# Designing a minibinder for a Bradyrhizobium hemerythrin-like protein

The target is a hemerythrin-like domain-containing protein from Bradyrhizobium.

Target sequence: MIIDLLRREHRNIDLLLTVLERELQLFERGRRPDYEVIRAIISYFKVYPEVYHHPQEDLIFAKLTLRDPDAAATVGDLAREHADGADRLRRFAEAIDGVLADRELPRQEVGRIIRDFIVKERHHMMVEERDFFPAALKALLPQDWTEVASALTDHKDPLFSEAAEETFDALRAHILRLEQEAEAERHQVKL

Starting binder sequence: MTRNIRRYLELYAEGGISAPGFQEAQSDARADVENMTDEEFAEYKREFDEEVEEIYRRLEAAQ

Backbone model:
């Protein structure tokens, strides 16, 4: 159940990265992207992966390290990967803030920062799906899964509740609506 | 790192999703990853960050 949830969350994240790619393509061609869409995506990533998704994975990884340290070594340093992702997001957000403040950042450099974020986020999720999730499913015992679930509940953090998950689903749907509106406006202008 | 994966990364870095042949390259790269042995995948993981940085260094030098 938890692994299926994490896989679904990866599909949701990938969808938003695809939206970001479309806006990045406009930006790199010298056209104006919809910065409301881009900033909404940044806001989503500042909260959902960092506060909700990654802590669940970190708890599971701690159990994997105990149960199968060789598999954990093959997966790698998951916490470092998450920290590197947070740093890439910060650089991405700062680059967008700089563009909006009319700072003299080369367009090519801003584009590279965003593309690096997308490529490495997708790579991170692929490694988790190829190595981490199967290893966890193989190595963890039923009691480990119960303890992970209890640890999330014992923190009494509303971000790990069903209400929090529904809130993030709504945020994702909102971003998709914003992109649809941006695309419609772009086509109307060209008529 | 396979030839298909490197080509995907190069096309993406140069022109993003609009690059000619990008979708085929992406599909081919995805298939290569799916077909890797565990040892091949471990090597791919170790190479990934440096290969991406090398691609970007080459693009900057070409400007």
């Amino acid at each position: 159940m938890i692994i299926d949830l994490l896989r679904r969350e990866h599909r949701n994240i990938d969808l938003l990265l695809t939206v970001l790619e479309r806006e990045l393509q406009l930006f790199e061609r010298g056209r104006r992207p919809d910065y409301e869409v881009i900033r909404a995506i940044i806001s989503y990533f500042k909260v959902y992966p960092e506060v909700y998704h990654h802590p669940q994975e970190d708890l599971i990884f701690a159990k994997l390290t105990l149960r199968d340290p060789d598999a954990a070594a093959t997966v790698g340093d998951l916490a470092r990967e998450h920290a590197d992702g947070a740093d890439r997001l910060r650089r991405f957000a700062e680059a967008i803030d700089g563009v909006l403040a009319d700072r003299e950042l080369p367009r090519q450099e801003v584009g590279r920062i965003i593309r690096d974020f997308i490529v490495k986020e997708r790579h991170h999720m692929m490694v988790e799906e190829r190595d981490f999730f199967p290893a966890a499913l193989k190595a963890l015992l039923p009691q480990d899964w119960t303890e992970v679930a209890s640890a999330l509940t014992d923190h009494k953090d509303p971000l790990f509740s069903e209400a929090a998950e529904e809130t993030f689903d709504a945020l994702r749907a909102h971003i998709l609506r914003l992109e649809q509106e941006a695309e419609a406006e772009r086509h109307q202008v060209k008529l | 790192m396979t030839r298909n994966i490197r080509r995907y990364l190069e096309l993406y870095a140069e022109g993003g999703i609009s690059a000619p042949g990008f979708q085929e390259a992406q599909s081919d790269a995805r298939a290569d990853v799916e077909n890797m042995t565990d040892e091949e995948f471990a090597e791919y993981k170790r190479e990934f960050d440096e290969e991406v940085e090398e691609i970007y260094r080459r693009l900057e030098a070409a400007q």

All structures and binding outcomes described here are computed predictions, not measurements.

## 1. I17T and E60I

The first variant makes the binder mutations I17T and E60I, and is expected to be a much weaker binder than the starting design. In that design, the binder's loop residue Ile17 rests against target Glu21 and Gln25, while Glu60 in helix 3 only grazes target Arg112. The variant cannot be placed reliably on the target. Threonine's smaller nonpolar surface may matter, but its effect cannot be separated from that of E60I. The starting design remains the running best.

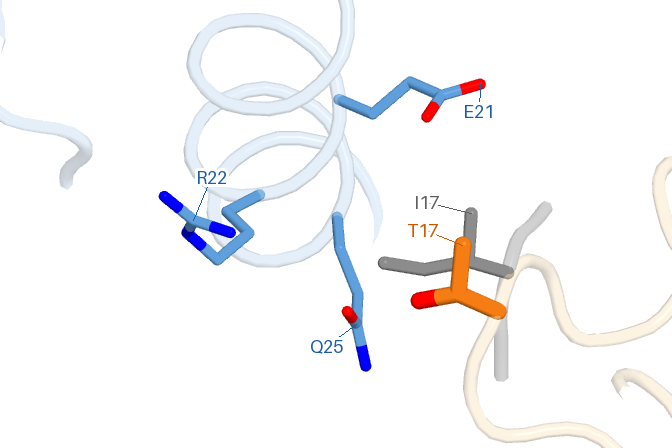
I17T overlaid on the earlier pose, with the old side chain gray, the new one orange, and target Glu21, Arg22 and Gln25 blue. Only one of the repeated predictions is pictured each time, with dashes for its possible hydrogen bonds; the text follows the consensus of the predictions, so the two can differ.

## 2. Y12E and R30Y

Y12E combined with R30Y is favored by the calculation. In binder helix 1, Tyr12 hydrogen-bonds to target Glu21 and lies against Arg115 and Val119. Glu12 keeps the Val119 contact and a backbone hydrogen bond to Arg115, and adds a salt bridge to target Arg122, which may offset having the negative Glu21 nearby. In helix 2, Arg30 has no consistent partner, and Tyr30 just reaches Arg122.

Elsewhere, binder Val33, Val52 and Tyr56 gain packing, while binder Glu53 loses its salt bridge to target Lys120. Both mutations enter the running best, though neither can be credited alone.

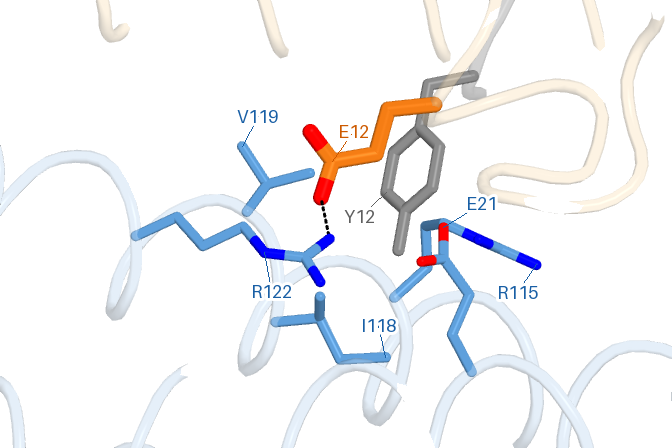
Y12E with target Glu21, Arg115, Ile118, Val119 and Arg122.

## 3. Q26D and E53H

For Q26D with E53H, the predicted effect is strongly negative. Binder Gln26, in helix 2, only brushes target Arg122. Glu53, in helix 3, now forms a salt bridge with target Arg112, although it also lies near the like-charged Asp116. Histidine would give up that bridge, a possible cause, but the variant has no dependable modelled complex to confirm it. Neither mutation is kept.

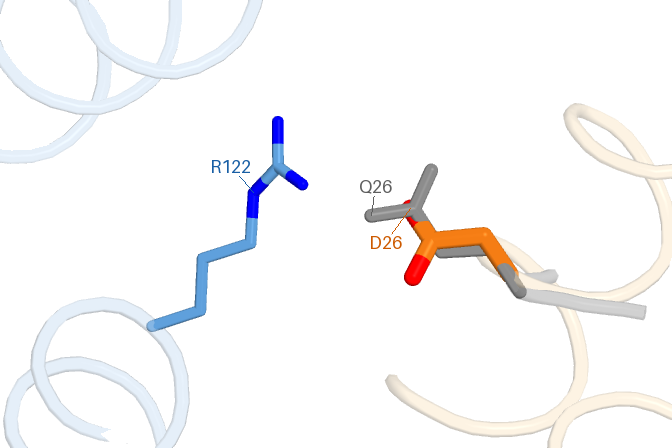
Q26D overlaid on the earlier pose, beside target Arg122.

## 4. F48Y and Y56F

The pair F48Y and Y56F is computed to be favorable. Both sites lie in binder helix 3. Phe48 contacts target Val119, Lys120 and His123, whereas Tyr48 keeps only His123. Phe56 retains the contacts of Tyr56 with target Arg112 and Arg115 and adds Asp116, so the ring may settle more closely without its hydroxyl.

Hydrogen bonds involving the backbone also appear from binder Gly16 to target Glu21 and from binder Lys45 to target Val75, so the gain may be spread across the interface. This variant becomes the running best.

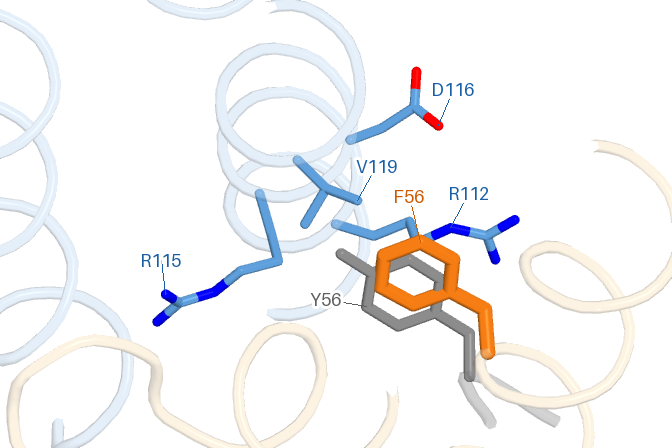
Y56F with target Arg112, Arg115, Asp116 and Val119.

## 5. Y8M and K45R

A variant carrying Y8M and K45R is heavily disfavored by the calculation. Binder Tyr8, in helix 1, has only marginal contact with target Arg122. Lys45, in helix 3, is closely engaged with the target: it hydrogen-bonds to the backbone of Thr74 and Val75, lies along Val127 and pairs with Asp131. Arginine preserves the charge, but its broad guanidinium group may not fit where lysine's compact amine does. No reliable complex emerges to test this, and both mutations are dropped.

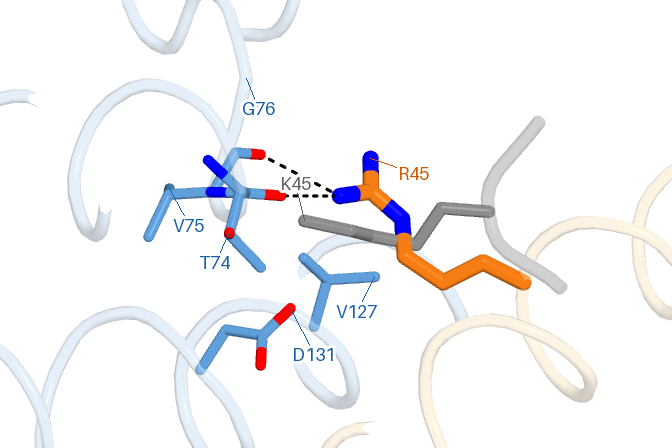
K45R with target Thr74, Val75, Gly76, Val127 and Asp131.

## 6. Y8W and D38Y

With Y8W and D38Y, the design is expected to be a far weaker binder. Replacing Asp38 in binder helix 3 removes the charge that pairs with target Arg130, while tryptophan adds bulk at the peripheral position 8. Either could explain why the variant's placement becomes uncertain. The running best is unchanged.

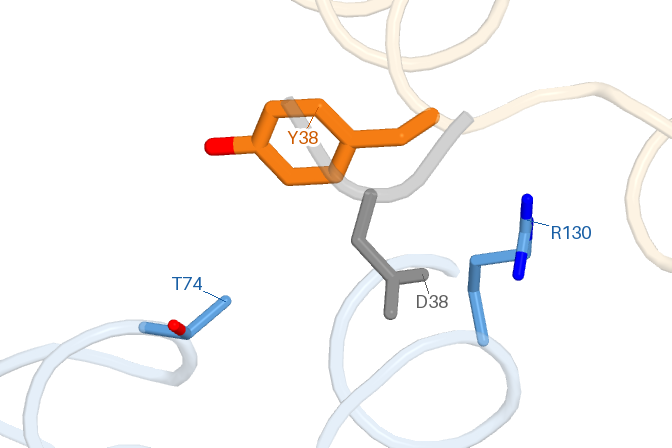
D38Y with target Thr74 and Arg130.

## 7. Y8I and F41L

Y8I together with F41L is computed to be highly unfavorable and is not kept. Phe41, in binder helix 3, spreads across target Met126, Val127, Arg130 and Asp131, a patch that leucine may cover less fully. Again there is no trustworthy complex. Every replacement of binder Tyr8 has ended this way, so it might support the binder's own fold, but each came with a mutation at a well-engaged position.

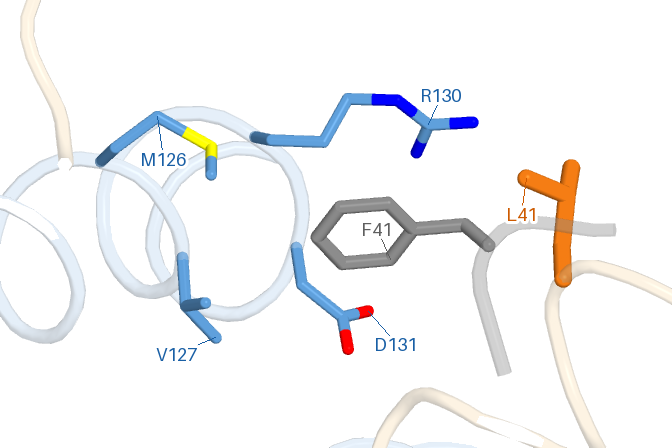
F41L overlaid on the earlier pose, with target Met126, Val127, Arg130 and Asp131.

## 8. I17P and F56Y

Introducing I17P and F56Y has a large negative predicted effect. In the binder's loop, Pro17 still touches target Glu21 but loses the backbone hydrogen bond that Ile17 makes to it, consistent with proline lacking an amide hydrogen. Binder Tyr56 only skims target Arg112, Arg115 and Asp116, against which Phe56 sits closely. Both losses plausibly contribute, and the running best retains Ile17 and Phe56.

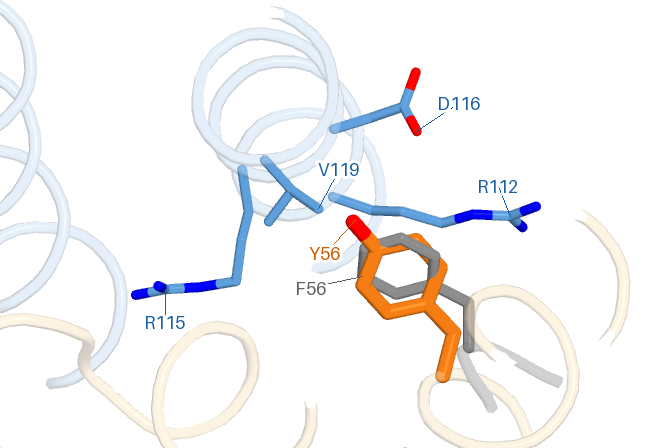
F56Y with target Arg112, Arg115, Asp116 and Val119.

## 9. A19L, E34M, E47N and L59V

The variant with A19L, E34M, E47N and L59V is expected to be a stronger binder. Binder positions 19, in a loop, and 47 and 59, in helix 3, have no lasting contact with the target before or after. In helix 2, Glu34 hardly reaches target Arg130, whereas Met34 lies against Met126, Glu129 and Arg130. Flexible, nonpolar methionine suits the carbon-rich portions of these side chains.

Elsewhere, binder Glu12 gains a salt bridge to target Arg115, and the binder's loop loses its backbone hydrogen bonds to target Glu21. E34M offers the most direct explanation, although it is not isolated. All four mutations pass into the running best.

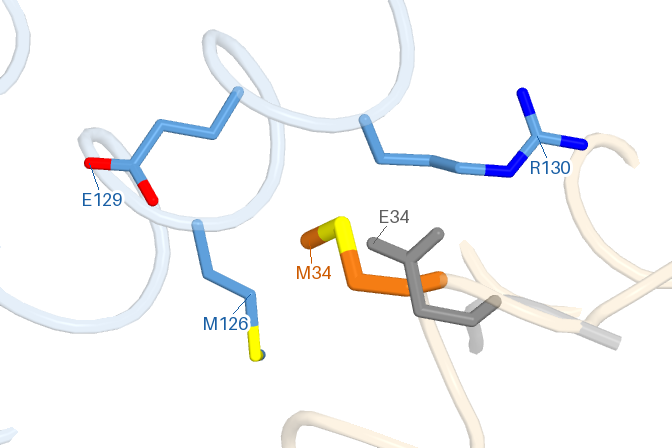
E34M with target Met126, Glu129 and Arg130.

## 10. Y30R and Y48F

The reversions Y30R and Y48F are computed to be roughly neutral together. Binder Tyr30 now contacts target Met126 and hydrogen-bonds to Glu129. Arg30 also contacts Met126 and makes a salt bridge to Glu129, though it approaches the like charge of target Arg11. Binder Phe48 keeps target His123 and trades Lys120 for Val119. These exchanges appear to balance, and the running best keeps both tyrosines.

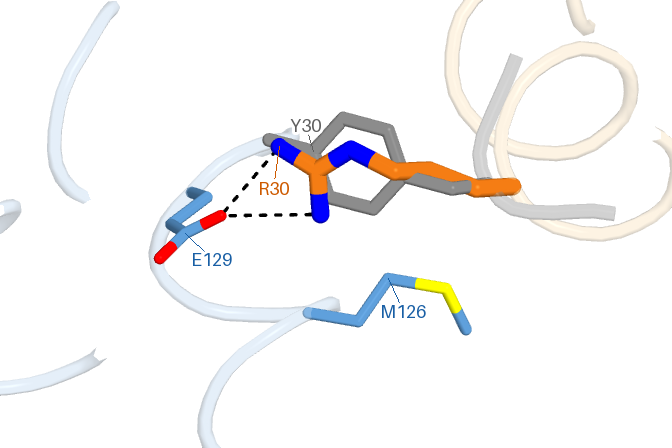
Y30R with target Met126 and Glu129.

## 11. Q26A and V33R

Q26A paired with V33R is strongly disfavored by the calculation. Binder Gln26 has only glancing contact with target Asp14 and Arg122. Val33, also in helix 2, nestles against target Met126 and Arg130 and makes a backbone hydrogen bond to the latter. A long, positive arginine could crowd this site and repel Arg130, although the variant's binding mode is too uncertain to show it. Both mutations are set aside.

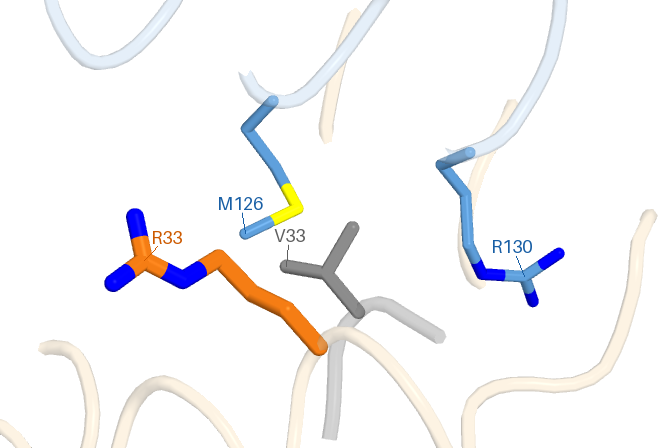
V33R with target Met126 and Arg130.

## 12. Q26E and Y30I

For Q26E and Y30I, the predicted effect is sharply negative, and the running best stands. Isoleucine at binder position 30 cannot offer target Glu129 the polar partner that tyrosine and arginine both provide. Binder Glu26 would also place a charge near both target Asp14 and Arg122, with unclear consequences. Without a reliable complex, the cause remains open.

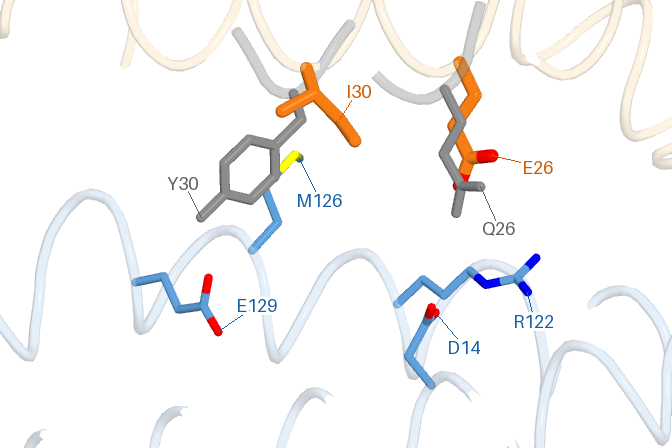
Y30I and Q26E with target Asp14, Arg122, Met126 and Glu129.

## 13. F22N and Y48L

Mutations F22N and Y48L are expected to give a much weaker binder. Phe22, in binder helix 2, is only at the fringe of target Glu21 and Arg122, while binder Tyr48 leans on target Lys120 and His123. Phenylalanine and tyrosine at position 48 both meet His123, suggesting that a ring is useful there. Losing Phe22 could instead disturb the binder's fold. The variant finds no well-defined position and is discarded.

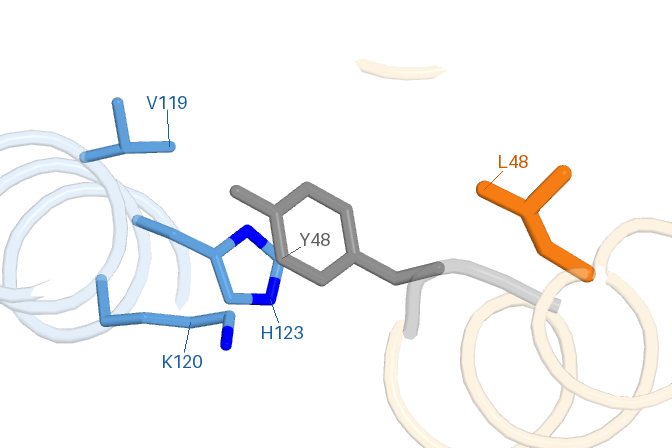
Y48L overlaid on the earlier pose, with target Val119, Lys120 and His123.

## 14. M34E and F41L

The combination of M34E and F41L is computed to be unfavorable. Binder Glu34 makes a backbone hydrogen bond to target Arg130 but loses methionine's packing against Met126, Glu129 and Arg130. Binder Leu41 keeps target Arg130 and Asp131 but no longer reaches Val127, and binder Tyr30 loses its hydrogen bond to Glu129. Thinner nonpolar coverage of this target helix is a likely reason. Neither mutation is carried forward.

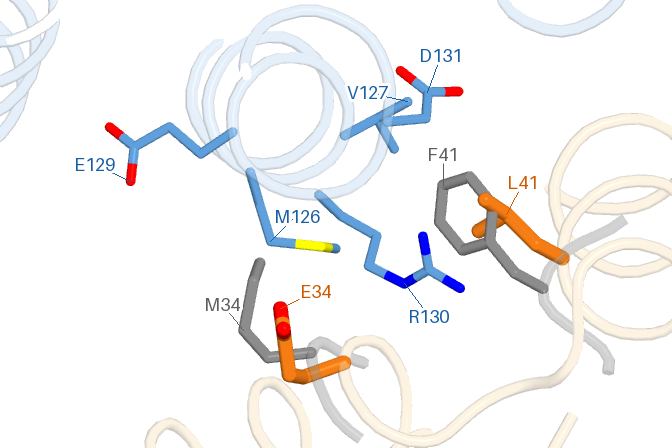
F41L and M34E with target Met126, Val127, Glu129, Arg130 and Asp131.

## 15. T37E and F41N

T37E with F41N is disfavored by the calculation by a wide margin. Binder position 37, in a loop, only grazes target Arg130 with either side chain. Binder Asn41 still contacts Arg130 and hydrogen-bonds to target Asp131, but gives up the ring's packing against Val127 and Asp131. As with leucine, the Val127 contact disappears, and the new hydrogen bond apparently does not compensate. The running best is retained.

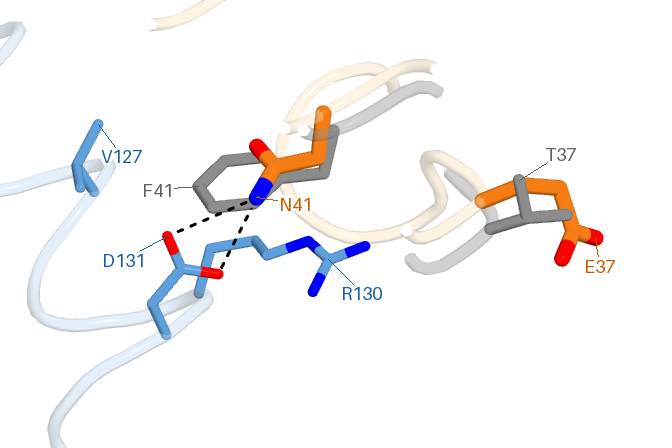
F41N and T37E with target Val127, Arg130 and Asp131.

## The final design

The overall best is variant 9, which is expected to be a far stronger binder than the starting design. It carries Y12E, A19L, R30Y, E34M, E47N, F48Y, Y56F and L59V.

Final binder sequence: MTRNIRRYLELEAEGGISLPGFQEAQSDAYADVMNMTDEEFAEYKRNYDEEVEEIFRRVEAAQ

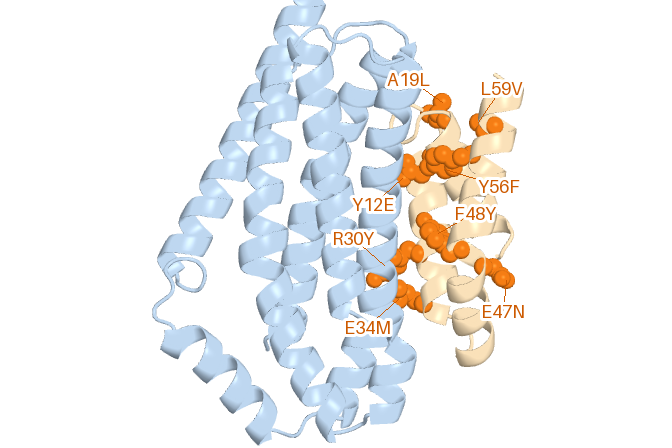
The final complex, with the target pale blue, the binder pale orange and the side chains that differ from the start as orange spheres.

## What this target wants from a binder

The predictions favor nonpolar coverage of the target's helical surface from Arg115 to Asp131, with matching charges alongside. Because mutations always came in groups, preferences at single positions are inferences.

On the binder, the favored packing residues are Val33, Met34 and Phe41 around target Met126, Val127 and Arg130, aromatic rings at 44 and 48 against target His123, Phe56 against target Arg115, and Ile17 beside target Glu21. The favored polar partners are binder Glu12 for target Arg115 and Arg122, binder Asp38 for target Arg130, and binder Lys45 for target Asp131 and the Thr74 backbone. Binder position 30 appears to suit a long side chain with a hydrogen bond donor for target Glu129, either tyrosine or arginine.

The predictions argue against shrinking binder Phe41, removing the ring at 48 or the acid at 38, placing arginine at 33 or 45, or putting threonine or proline at 17. Binder Tyr8, Phe22 and Gln26 also deserve caution: they scarcely meet the target, yet every variant that alters one is computed to be highly unfavorable.